Engineer: The target is a winged helix DNA-binding domain-containing protein from Halobacteria.

Target sequence: MVTDPREAVADLPPSAKLVFVVLENHERLTQAAIAEETLLPQRTVRYALEELREADVLHEELNIMDARQRFYSLSADEPDDDDPPVGLASESPASAR

Starting binder: PSAAERRLARLARILRRAREVLPKRYDRSLDAMLSAIDRSRDAEATIERLFRMVARVVAGGAQ

Predicted starting complex, target first:
Amino acid sequence: MVTDPREAVADLPPSAKLVFVVLENHERLTQAAIAEETLLPQRTVRYALEELREADVLHEELNIMDARQRFYSLSADEPDDDDPPVGLASESPASAR
Amino acid sequence: PSAAERRLARLARILRRAREVLPKRYDRSLDAMLSAIDRSRDAEATIERLFRMVARVVAGGAQ
């Protein structure tokens, strides 16, 4: 496992490297938001995301509000997850006090 | 700050980090982009200029 994410993307095209840098500066973004931040066309961003996925540095989440969209983040930046998507039943005591 | 100014600030952070991951042949282009942001008096025009500069960098690296 590479401890320096820069080494993981060293052989990727510059578009993929730019998307990687953008994801380092945000917690998670949709494809459209990545295109906004990088100034790249969305088609180029899609290609860059495929490259990052193949390099195993990309994490994808389903957008809860729109299942046709995904949020993208770096795998190294996603270590915490104490909130599994369990049902919304009132199992949680919620400390509403 | 305006939305355009906030976008330039984010771009500057991104470009500084990009210098660390892009090959050194891009340093001149990255320096030009950062200098354009630093000297910007019109955030919208600067963003348009940066869009063209990024497009050239990507096209050049696609060889």

Analyst: All structures and binding effects discussed here are computed predictions rather than measurements.

Engineer: What does p.Val54Ser, in the binder's third helix, do?

Analyst: Predicted binding is weaker. Binder Val54 rests against target Leu40, whereas with serine the binder cannot be placed reliably. Plausibly a small polar side chain is a poor partner for leucine. The starting binder stays the best design so far.

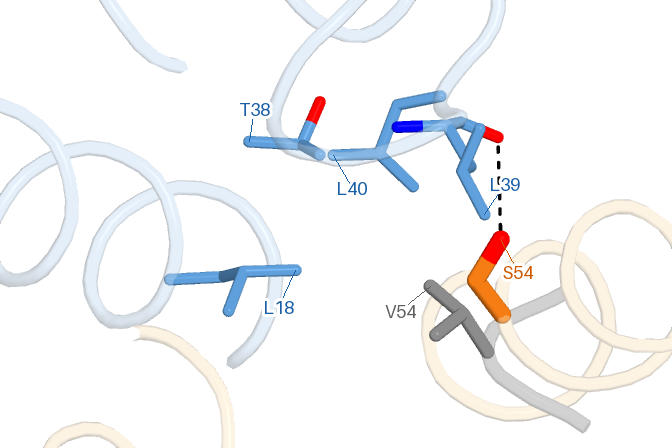
The p.Val54Ser site, with the old side chain in gray, the new one in orange, and target Leu18, Thr38, Leu39 and Leu40 in blue. In every panel, a dashed line is a polar contact in that particular model; the text goes by what most predictions agree on, which may be fewer bonds.

Engineer: And p.Ile14Thr, in the first helix?

Analyst: This variant is predicted to bind better and becomes the best design so far. Isoleucine packs against target Val22, while threonine only grazes target Leu18, Val21, Val22, Asn25 and Glu37. A smaller, partly polar residue may suit this mixed surface, though such light contacts don't establish the reason.

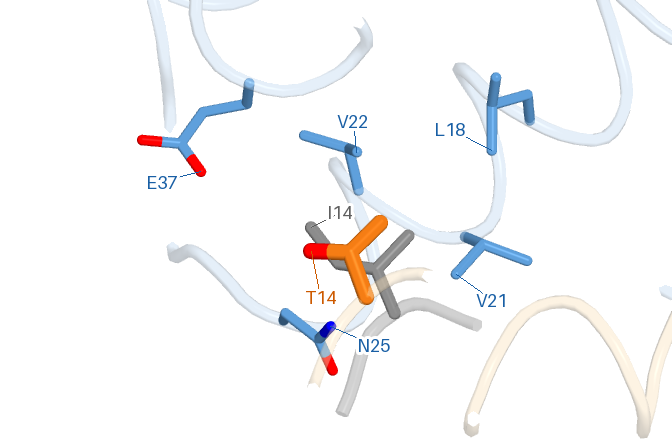
Mutation p.Ile14Thr beside target Leu18, Val21, Val22, Asn25 and Glu37.

Engineer: How does p.Arg10Ala fare, in the same helix?

Analyst: Predicted affinity is lower. Binder Arg10 forms a salt bridge with target Glu37, and alanine, short and uncharged, makes no lasting contact. Losing arginine's interaction is the likely cost, so Arg10 stays.

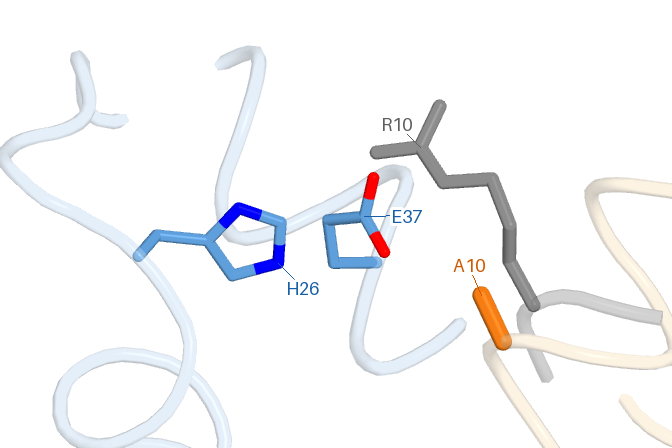
Mutation p.Arg10Ala with target His26 and Glu37.

Engineer: What about p.Arg10Lys at that position?

Analyst: It is also disfavored by the calculation and is dropped. Lysine keeps the salt bridge to target Glu37, so positive charge alone seems insufficient. Arginine's broad guanidinium group may meet the carboxylate with better reach or geometry.

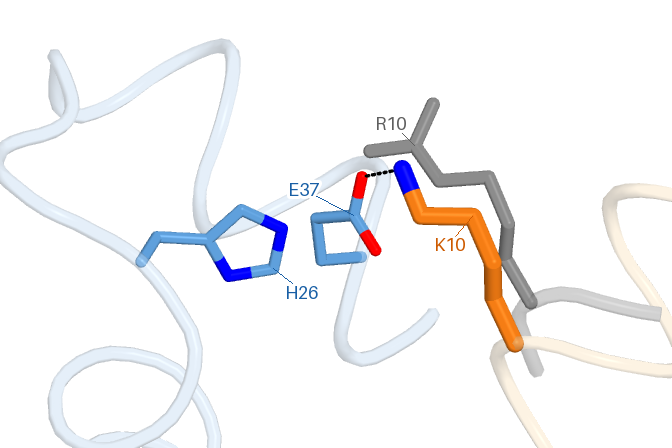
Mutation p.Arg10Lys with target His26 and Glu37.

Engineer: Further along the first helix, what comes of p.Val21Leu?

Analyst: Predicted binding is stronger, and the mutation is carried forward. The binder's valine lies against target Lys17 and Val21. Leucine instead contacts target Arg6, Lys17 and Phe20, with a backbone hydrogen bond to that lysine. Its extra length probably helps it reach the aromatic ring and the nonpolar stems of the charged residues.

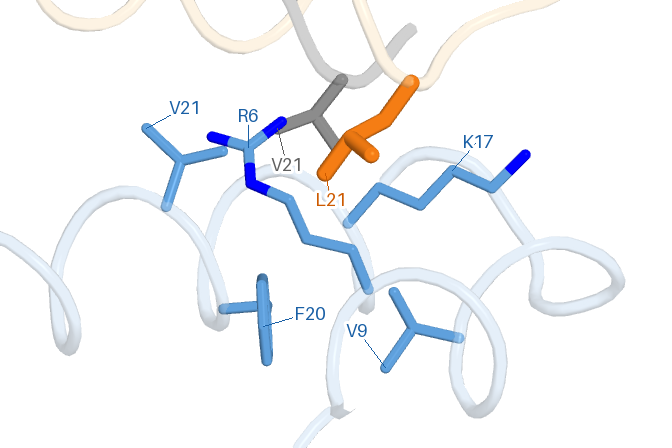
Mutation p.Val21Leu among target Arg6, Val9, Lys17, Phe20 and Val21.

Engineer: What happens with p.Pro23Ile, in the loop after that helix?

Analyst: The variant is predicted to bind far worse, so proline stays. Binder Pro23 only brushes target Lys17, and with isoleucine no dependable bound arrangement emerges. So slight a contact hardly explains the loss. Proline restricts the backbone, and it may hold the loop in a shape that positions its neighbors.

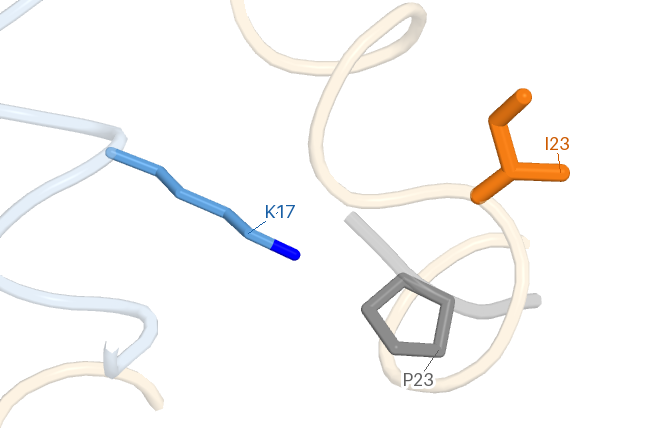
Mutation p.Pro23Ile near target Lys17.

Engineer: And p.Phe51Arg, in the third helix?

Analyst: Predicted affinity is higher, making this the best design so far. Both side chains lean on target Leu39, while binder Arg7 loses its packing against target Glu36. These contacts don't explain the gain. Perhaps arginine's hydrocarbon stem covers the leucine while its charged tip suits the surrounding water or the target's overall negative charge.

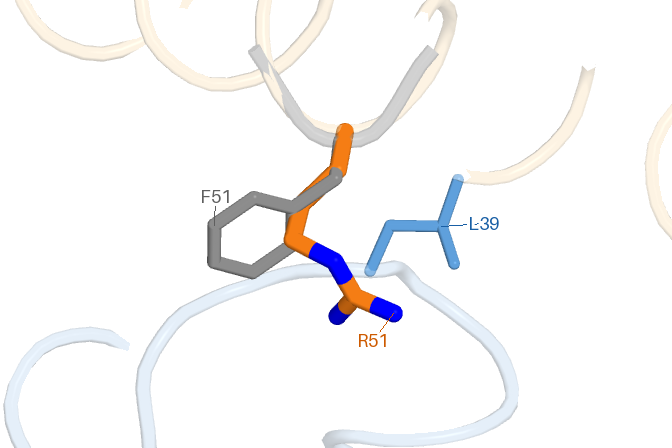
Mutation p.Phe51Arg beside target Leu39.

Engineer: Back in the first helix, what does p.Ala18Leu do?

Analyst: It is predicted to strengthen binding and joins the best design so far. Alanine scarcely reaches target Leu18 and Val21, whereas the new leucine packs against target Lys17 and Leu18. It likely fills spare hydrophobic space, outweighing the contact that binder Leu22 loses with target Lys17.

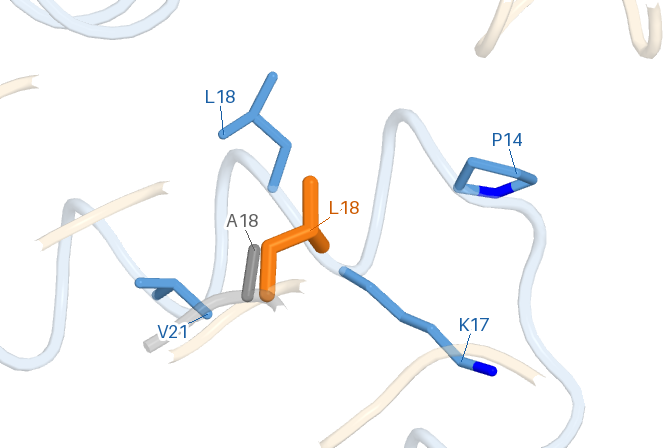
Mutation p.Ala18Leu among target Pro14, Lys17, Leu18 and Val21.

Engineer: How does p.Arg51Leu, in the third helix, compare?

Analyst: Predicted binding is weaker, so Arg51 is kept. Arginine's packing against target Leu39 dwindles to a glancing touch with leucine, and binder Val54 loses its contact with target Leu40. Leucine may simply be too short here, despite being hydrophobic.

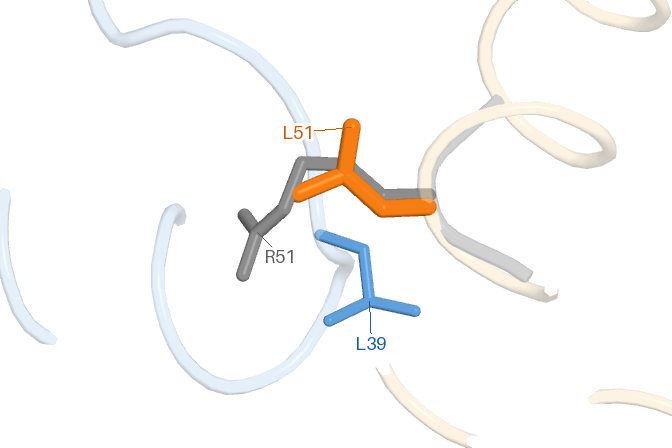
Mutation p.Arg51Leu beside target Leu39.

Engineer: What about p.Ala32Arg, in the second helix?

Analyst: Predicted affinity is about the same. Neither residue makes a persistent contact with the target, which fits a position away from the interface. Ala32 remains.

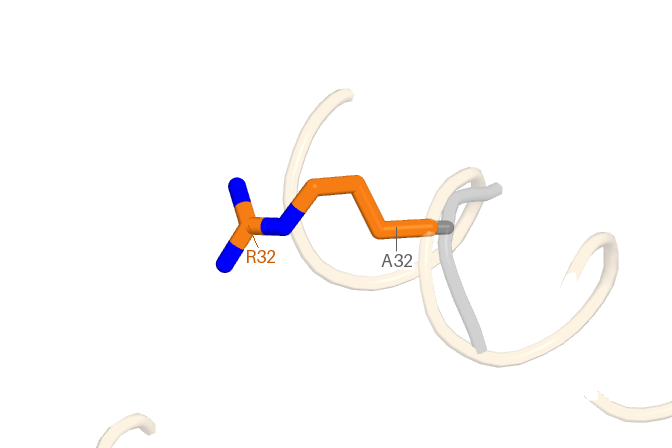
Mutation p.Ala32Arg, with no target residue near enough to be drawn.

Engineer: And p.Tyr26Arg, in the same helix?

Analyst: That mutation is predicted to weaken binding and is not kept. Binder Tyr26 sits against target Pro14, but arginine finds no steady partner. Binder Val58 also loses contact with that proline, although binder Val54 gains one with target Leu39. Aromatic rings pack well against proline, and a flexible, charged side chain is probably a poor substitute.

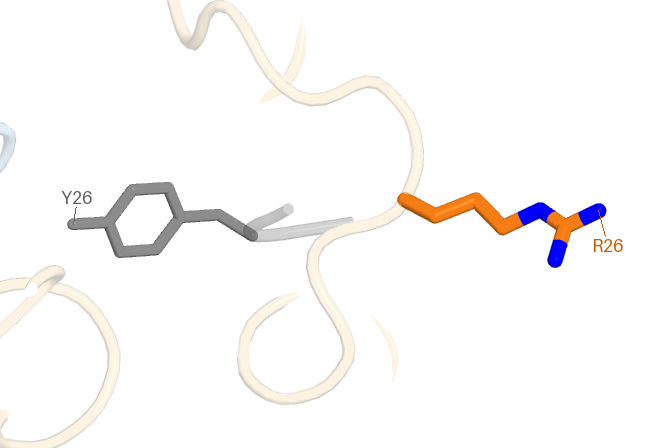
Mutation p.Tyr26Arg, with the old binder laid onto the new pose and no target residue near enough to be drawn.

Engineer: Returning to the third helix, how does p.Arg51Tyr do?

Analyst: It is predicted to bind about equally well, and Arg51 stays. Tyrosine keeps the packing against target Leu39, though binder Val54 loses its contact with target Leu40. So a positive charge seems unnecessary here. A long side chain with a polar end would fit all four residues seen at this position, although phenylalanine is compared in an earlier background.

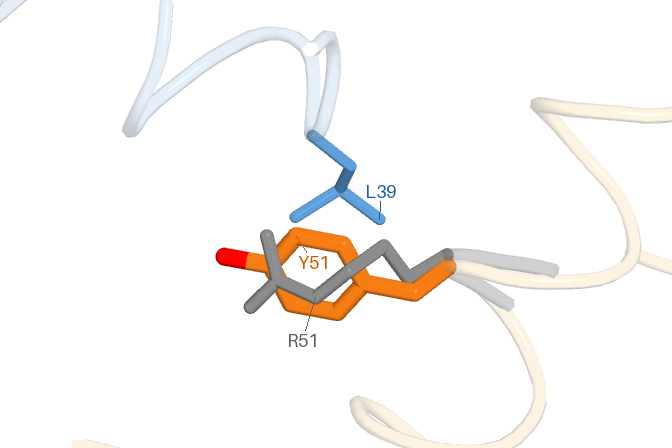
Mutation p.Arg51Tyr beside target Leu39.

Engineer: What is the effect of p.Arg17Ile, in the first helix?

Analyst: Predicted binding is essentially unchanged, so the mutation is not adopted. Binder Arg17 packs against target Val21 and Glu24, forms a salt bridge with that glutamate and hydrogen-bonds to target Asn25, but it also lies near the like charge of target Arg6. Isoleucine keeps only the contact with target Val21. Relief from repulsion may offset the lost polar interactions.

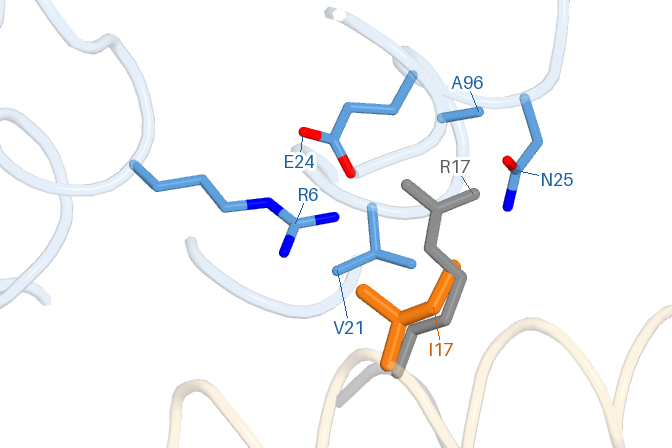
Mutation p.Arg17Ile with target Arg6, Val21, Glu24, Asn25 and Ala96.

Engineer: And p.Arg17Lys?

Analyst: The calculation has no clear preference, and Arg17 stays. Lysine retains the contact with target Val21 and the hydrogen bond to target Asn25, while losing both the salt bridge to target Glu24 and the close approach to target Arg6. All three residues pack against the target's valine, which may be what matters most here.

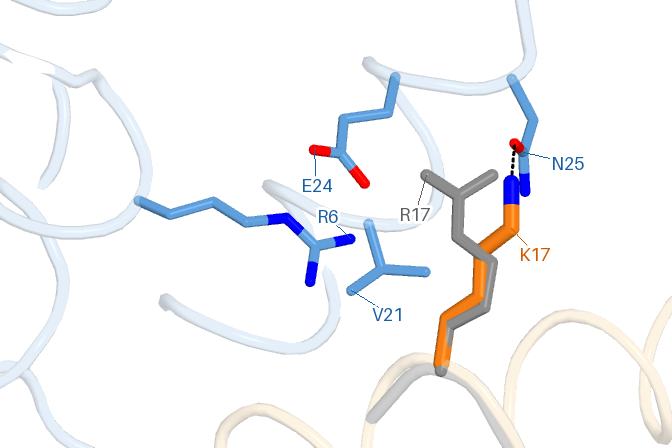
Mutation p.Arg17Lys with target Arg6, Val21, Glu24 and Asn25.

Engineer: One helical turn along, what does p.Leu21Phe give?

Analyst: Predicted affinity is much the same. In the best design so far, binder Leu21 packs against target Phe20 and makes a backbone hydrogen bond to target Lys17. Phenylalanine keeps both and adds packing against target Arg6, Val9, Lys17 and Val21. The contacts don't show why this wider coverage brings no gain. Leucine is retained.

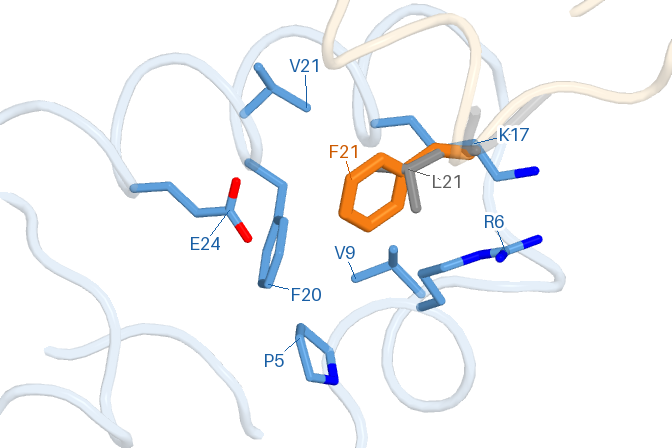
Mutation p.Leu21Phe among target residues including Arg6, Val9, Lys17, Phe20 and Val21.

Engineer: How about p.Tyr26Phe, in the second helix?

Analyst: Predicted binding holds about level, and Tyr26 stays. Either ring rests on target Pro14, suggesting that the aromatic surface does the work and the hydroxyl is dispensable.

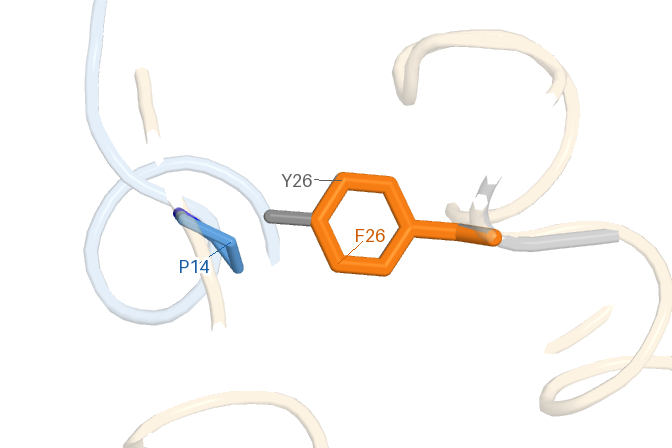
Mutation p.Tyr26Phe beside target Pro14.

Engineer: Which design ranks best overall?

Analyst: The variant combining p.Ile14Thr, p.Ala18Leu, p.Val21Leu and p.Phe51Arg. It is predicted to bind far better than the starting binder, and its interface is modelled with confidence.

Its sequence: PSAAERRLARLARTLRRLRELLPKRYDRSLDAMLSAIDRSRDAEATIERLRRMVARVVAGGAQ

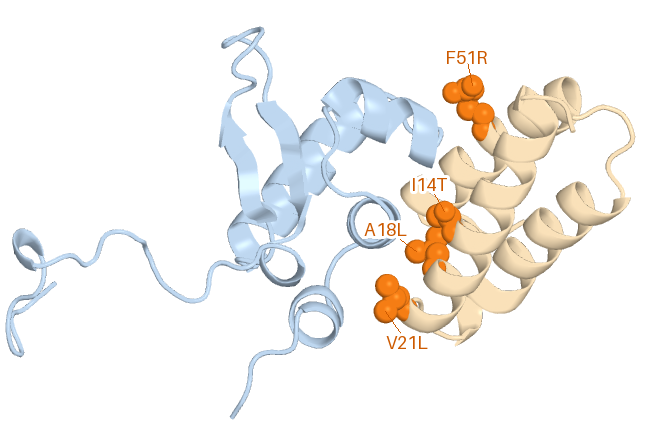
The whole final complex, with the target in pale blue, the binder in pale orange and the side chains that differ from the start as orange spheres.

Engineer: So what does this target want from a binder?

Analyst: The predictions favor a largely hydrophobic interface with polar residues around it. In the binder's first helix, they favor leucine at position 18 against target Lys17 and Leu18, and leucine or phenylalanine at 21 against target Phe20. Threonine is preferred to isoleucine at 14, where it ends up against target Val21. Position 10 does best with arginine facing target Glu37, whereas 17 accepts arginine, lysine or isoleucine.

In the other helices, the predictions favor an aromatic ring at binder position 26 on target Pro14, arginine or tyrosine at 51 on target Leu39, and valine at 54 on target Leu40. Binder Arg7, Leu11, Leu22 and Val58 also contact the target, but no variant tests them.

The calculation argues against alanine or lysine at binder position 10, arginine at 26, leucine at 51 and serine at 54. Above all, it favors keeping the binder's loop Pro23 over isoleucine, even though that proline hardly meets the target.